# Antibody Fv designs against ribonuclease R

Target, a sequence from gammaproteobacterial ribonuclease R that may be a single domain: MSKDPFQEREAEKYENPIPSREFILAHLEKREKPASREELAAEMNIQGDEQLEALRRRLRAMERDGQLVFTRRQCYVLPERLDLLAR

Starting Fv: VH: EVQLVESGGGLVQPGGSLRLSCAASGFSILTYSMSWVRQAPGKGLEWVASIRIYTGKIDYADSVKGRFTISADTSKNTAYLQMNSLRAEDTAVYYCARLLSRLLIFLLWGQGTLVTVSS VL: DIQMTQSPSSLSASVGDRVTITCRASQDITKDLAWYQQKPGKAPKLLIYSASSLLSGVPSRFSGSGSGTDFTLTISSLQPEDFATYYCQQSLSYPLTFGQGTKVEIK

The site was largely helical and acidic. CDR-H1 and CDR-H2 covered target Glu22, Leu25, Ala26 and Glu29, along with Gln67 in a loop. CDR-H1 and CDR-H3 met the target stretch from Pro79 to Leu84, whose last residue also touched the light chain.

Antibody residues are marked HC (heavy chain) or LC (light chain), with numbering sequential along each chain. All structures and binding outcomes here were predicted, and none was measured.

## 1. HC Leu99→Gly and HC Ile105→Leu

Together, HC Leu99→Gly and HC Ile105→Leu were strongly disfavored by the calculation relative to the starting design. These CDR-H3 residues had only grazed target Glu80 and Leu84, respectively, yet the variant had no reliable docked structure. Such slight contacts did not explain the loss, though glycine may have loosened the loop.

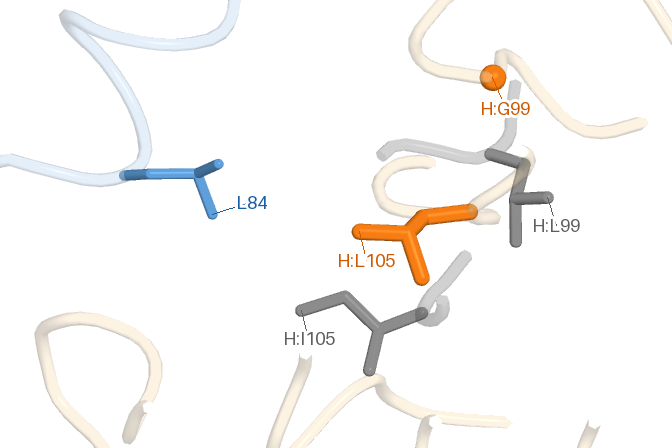
HC Leu99→Gly and HC Ile105→Leu are shown with target Leu84, with old side chains in gray, new ones in orange and target residues in blue. These views use one predicted model apiece and draw its polar contacts as dashes; the text counts only contacts that most of the models share.

## 2. HC Arg52→Asn

With HC Arg52→Asn, predicted affinity decreased sharply. The CDR-H2 arginine had lain against target Glu29 and formed a salt bridge with it. Short, neutral asparagine cannot make that bridge, which probably explains why no dependable complex emerged.

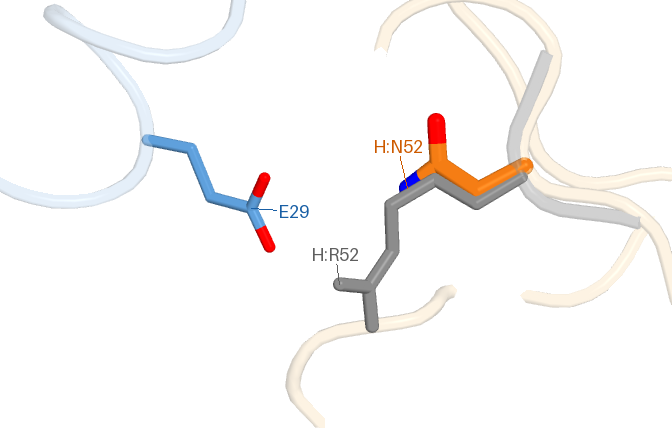
HC Arg52→Asn is overlaid on the earlier pose with target Glu29.

## 3. HC Arg52→Lys and HC Gly56→Leu

Pairing HC Arg52→Lys with HC Gly56→Leu was predicted to be helpful, and this design became the running best. Lysine kept the salt bridge to target Glu29, though not arginine's packing. Nearby in CDR-H2, leucine reached target Phe6, where glycine had made no steady contact. That hydrophobic contact may have outweighed some lost contacts between HC Arg102 and target Glu80 and Arg81, but neither replacement was tested alone.

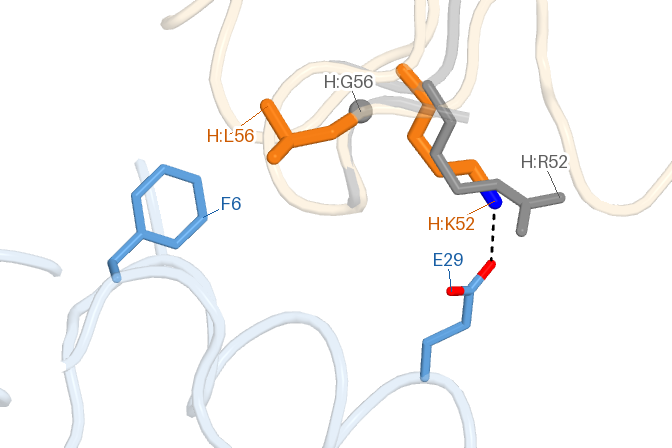
HC Arg52→Lys and HC Gly56→Leu are shown with target Phe6 and Glu29.

## 4. HC Tyr32→Glu and HC Tyr54→Phe

The predicted effect of HC Tyr32→Glu with HC Tyr54→Phe was strongly negative. In CDR-H1, Tyr32 had rested on target Pro79 and Glu80 and hydrogen-bonded to Asp83, so glutamate there would face like charges. In CDR-H2, phenylalanine lacked the hydroxyl that presumably made Tyr54's hydrogen bond to target Glu29. Either change could have caused the failure to dock convincingly.

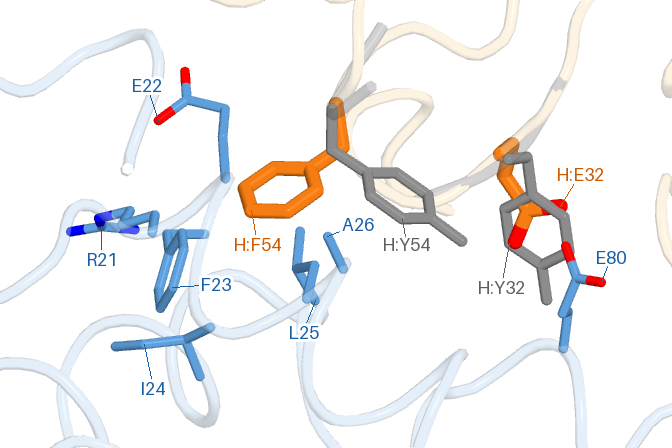
HC Tyr54→Phe and HC Tyr32→Glu are overlaid on the earlier pose with target residues including Glu22, Leu25, Ala26 and Glu80.

## 5. HC Arg98→Lys and HC Ser101→Thr

HC Arg98→Lys plus HC Ser101→Thr was predicted to be harmless but no real gain, so the running best stood. Both CDR-H3 replacements preserved the chemistry: lysine still bridged to target Asp83, and threonine kept serine's backbone and side-chain hydrogen bonds to target Glu80. Neighboring contacts shifted with little apparent net effect.

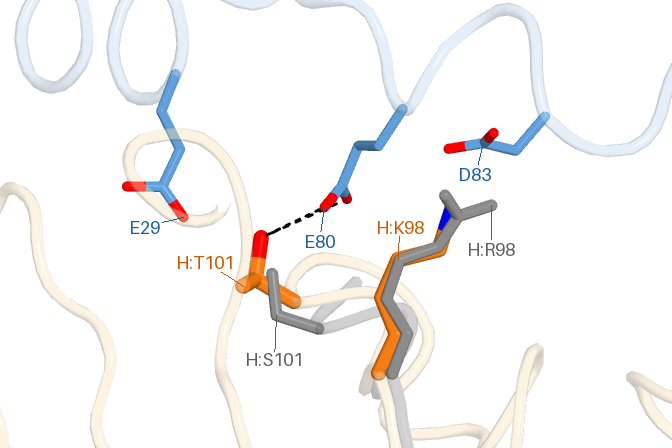
HC Ser101→Thr and HC Arg98→Lys are shown with target Glu29, Glu80 and Asp83.

## 6. HC Arg98→Tyr

HC Arg98→Tyr was expected to hurt badly. It removed the charge that had paired with target Asp83, and the complex could no longer be modelled with confidence. Since lysine had been tolerated here, the positive charge seemed to matter more than arginine's particular shape.

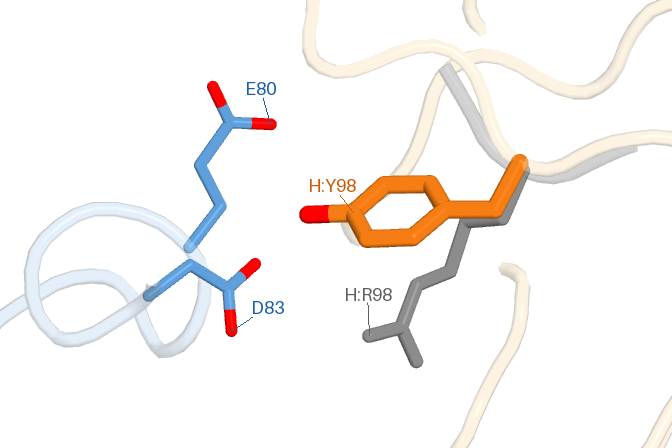
HC Arg98→Tyr is overlaid on the earlier pose with target Glu80 and Asp83.

## 7. HC Tyr54→Trp and HC Ser101→His

Combining HC Tyr54→Trp and HC Ser101→His decreased predicted affinity. Tryptophan covered the same target residues as tyrosine, Glu22, Leu25, Ala26 and Glu29, and still hydrogen-bonded to Glu29. Histidine kept the backbone hydrogen bond to target Glu80 but lost the one from the side chain. That loss was a plausible cause, although the larger ring at HC 54 could not be ruled out.

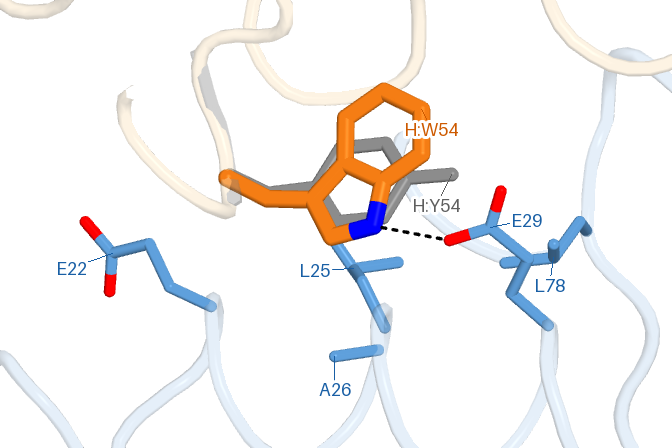
HC Tyr54→Trp is shown with target Glu22, Leu25, Ala26, Glu29 and Leu78.

## 8. HC Lys52→Arg and HC Arg102→Lys

The reversion HC Lys52→Arg, made with HC Arg102→Lys, was disfavored by the calculation. Arginine at HC 52 kept the bridge to target Glu29 and regained its packing. In CDR-H3, Arg102 had made hydrogen bonds involving backbone atoms with target Glu80 and Asp83, whereas lysine merely brushed Glu32 and Glu80. The contacts pointed toward HC 102, without isolating it.

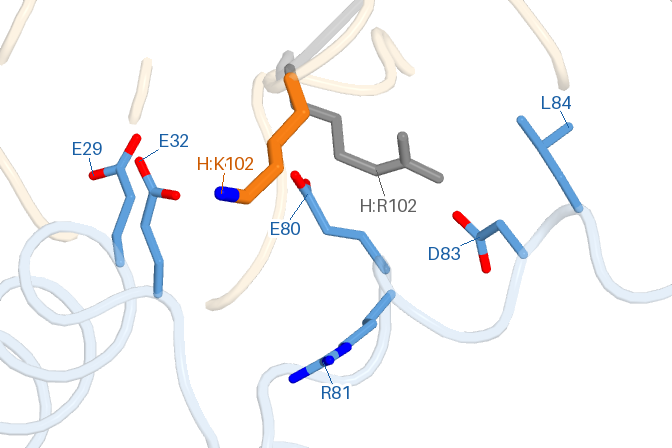
HC Arg102→Lys is shown with target residues including Glu32, Glu80, Arg81 and Asp83.

## 9. HC Tyr32→His

HC Tyr32→His left predicted affinity about unchanged and was not kept. The smaller ring only skimmed target Pro79, Glu80 and Asp83, giving up tyrosine's packing and its hydrogen bond to Asp83. This suggested that those tyrosine contacts had contributed little overall.

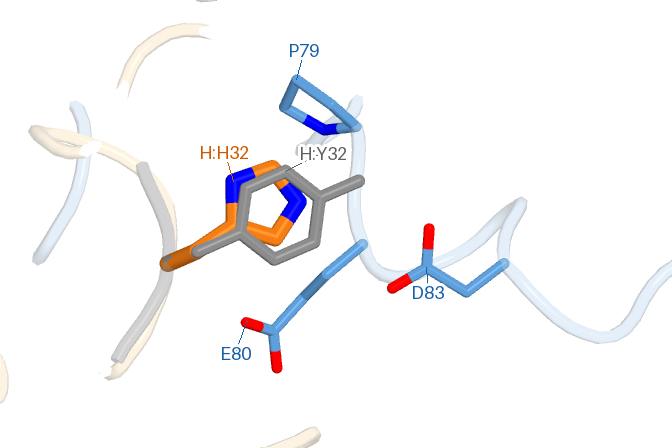
HC Tyr32→His is shown with target Pro79, Glu80 and Asp83.

## 10. LC Tyr49→Leu

The calculation heavily disfavored LC Tyr49→Leu. This framework tyrosine had lain against target Leu84, and without it no credible binding pose was found. Leucine is also hydrophobic, so the ring's reach or flat face may have been needed, either for the target or to support nearby CDR-H3.

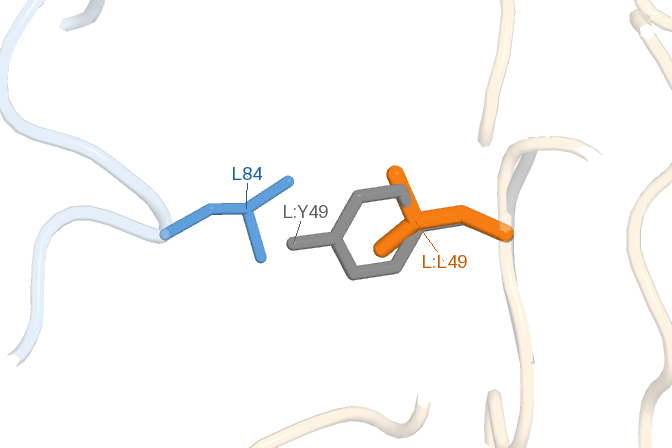
LC Tyr49→Leu is overlaid on the earlier pose with target Leu84.

## 11. HC Thr31→Tyr and HC Tyr54→Gly

HC Thr31→Tyr together with HC Tyr54→Gly was predicted to be very harmful. The CDR-H1 threonine had nestled among target Leu25, Gln67 and Pro79, where tyrosine may have been too bulky. Glycine removed the ring that had covered the target helix from Glu22 to Glu29. With no trustworthy structure and both changes made at once, the cause remained open.

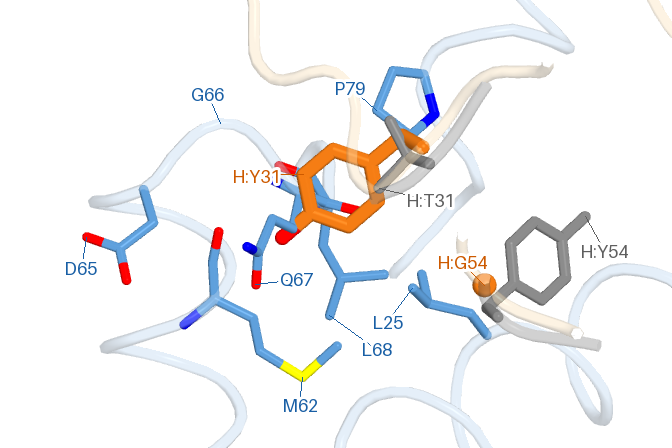
HC Thr31→Tyr and HC Tyr54→Gly are overlaid on the earlier pose with target residues including Leu25, Gln67 and Pro79.

## 12. HC Leu100→His

With HC Leu100→His, predicted affinity increased, giving a new running best. The CDR-H3 leucine had touched target Glu80, Asp83 and Leu84, while histidine packed against Glu80 alone. HC Arg102 also lost its hydrogen bond to the target Asp83 backbone and lay near like-charged Arg81. The contacts therefore did not explain the gain, though a polar ring may suit these acidic surroundings better than leucine.

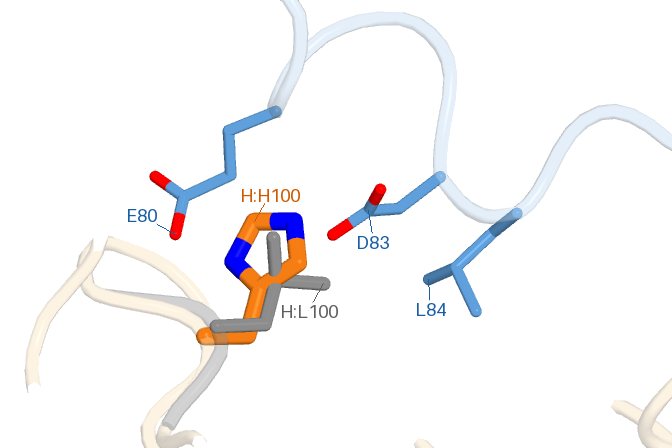
HC Leu100→His is shown with target Glu80, Asp83 and Leu84.

## 13. HC Arg98→Tyr

HC Arg98→Tyr, now made alongside HC His100, again had a strongly negative predicted effect. This time a structure was obtained, in which tyrosine hydrogen-bonded to target Asp83 and HC Leu107 lost its contact with that aspartate. A neutral hydrogen bond was apparently a poor substitute for the salt bridge.

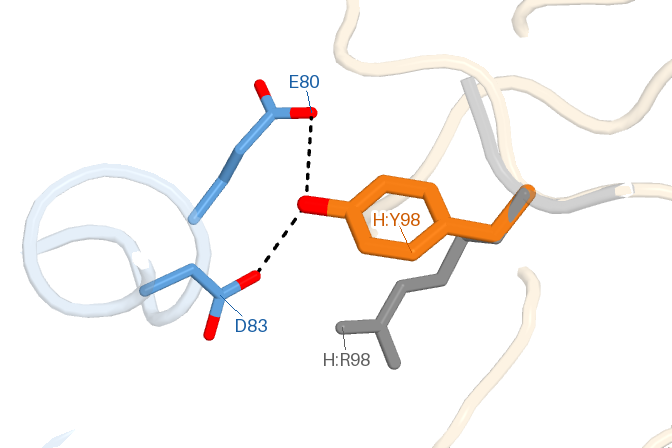
HC Arg98→Tyr is shown with target Glu80 and Asp83.

## 14. HC Tyr32→Lys

HC Tyr32→Lys was expected to hurt considerably. Tyrosine had packed against target Glu80 and Asp83 and hydrogen-bonded to the latter, but lysine instead bonded to the backbone of target Ala86. Although HC His100 gained contact with target Leu84, the salt bridge from HC Arg98 to Asp83 disappeared, which was probably the main cost.

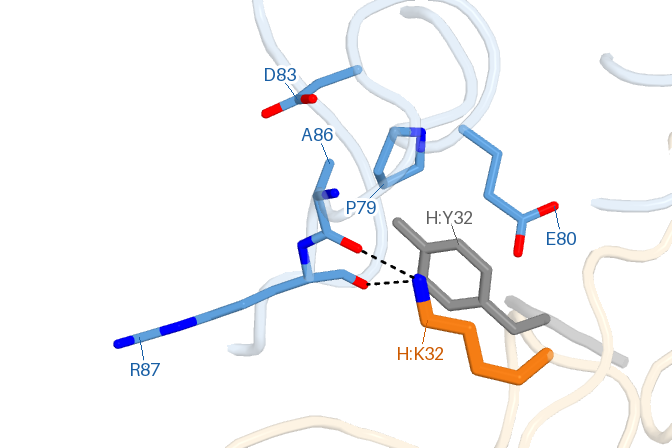
HC Tyr32→Lys is shown with target Pro79, Glu80, Asp83, Ala86 and Arg87.

## 15. HC Arg102→Glu

Predicted affinity fell steeply with HC Arg102→Glu. The arginine had sat near target Arg81, so reversing its charge might have relieved a repulsion, yet the variant found no reliable pose. Target Glu80 and Asp83 were also nearby, and the acidity of the wider patch probably outweighed that basic neighbor.

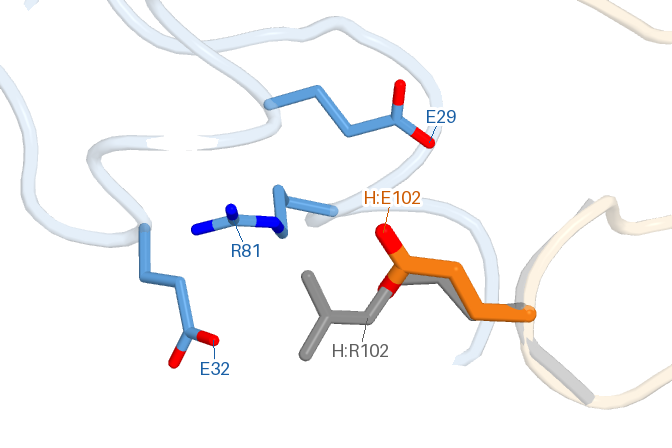
HC Arg102→Glu is overlaid on the earlier pose with target Glu29, Glu32 and Arg81.

## 16. HC Tyr32→Arg

HC Tyr32→Arg was favored by the calculation and became the running best. Arginine packed against target Pro79 and Glu80 and replaced tyrosine's hydrogen bond to Asp83 with a salt bridge, while HC Arg98 kept its own. Given the lysine result, charge alone was insufficient. Arginine's flat guanidinium group may have let it both pack like a ring and pair with the aspartate.

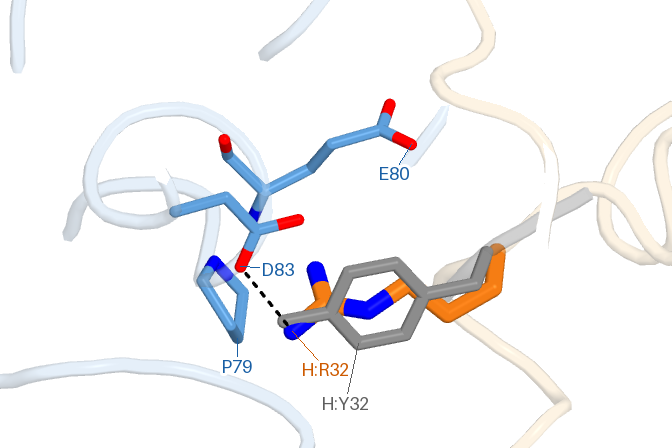
HC Tyr32→Arg is shown with target Pro79, Glu80 and Asp83.

## The final design and what the target wants

The best design overall: VH: EVQLVESGGGLVQPGGSLRLSCAASGFSILTRSMSWVRQAPGKGLEWVASIKIYTLKIDYADSVKGRFTISADTSKNTAYLQMNSLRAEDTAVYYCARLHSRLLIFLLWGQGTLVTVSS VL: DIQMTQSPSSLSASVGDRVTITCRASQDITKDLAWYQQKPGKAPKLLIYSASSLLSGVPSRFSGSGSGTDFTLTISSLQPEDFATYYCQQSLSYPLTFGQGTKVEIK

It carried HC Tyr32→Arg, Arg52→Lys, Gly56→Leu and Leu100→His. The calculation favored it far above the start and placed its interface with confidence.

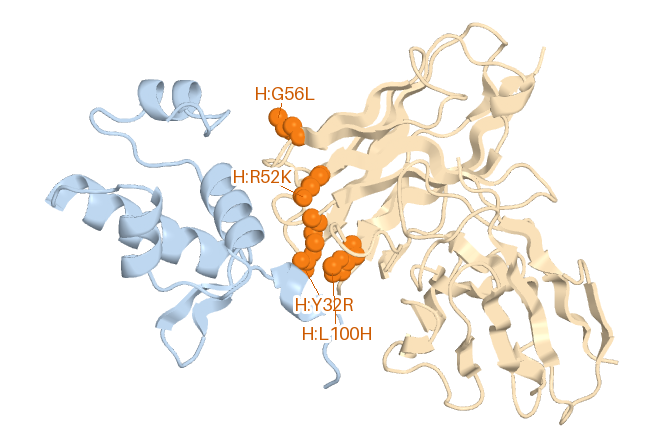
The final complex is shown with the target in pale blue, the Fv in pale orange and side chains that differ from the start as orange spheres.

The predictions favored positive charges placed to pair with the target's acids: Lys or Arg at HC 52 for Glu29, and Arg at HC 32 and HC 98 for Asp83. Lys was tolerated at HC 98 alongside Thr101. Against target Glu80, they favored His at HC 100 and a small hydroxyl side chain at HC 101.

The modelled packing came from HC Leu30, Thr31 and Tyr54 around target Leu25, HC Leu56 on Phe6, and HC Leu107 and LC Tyr49 on Leu84, with HC Ser28 hydrogen-bonding to Gln67. Every design that replaced HC Tyr54 fared worse, though each also carried another change.

The predictions argued against neutral Asn at HC 52 or Tyr at HC 98, Lys at HC 32, and Leu at LC 49. They also argued against adding acids near target Glu80 and Asp83, most clearly at HC 102, where arginine was best kept despite neighboring target Arg81.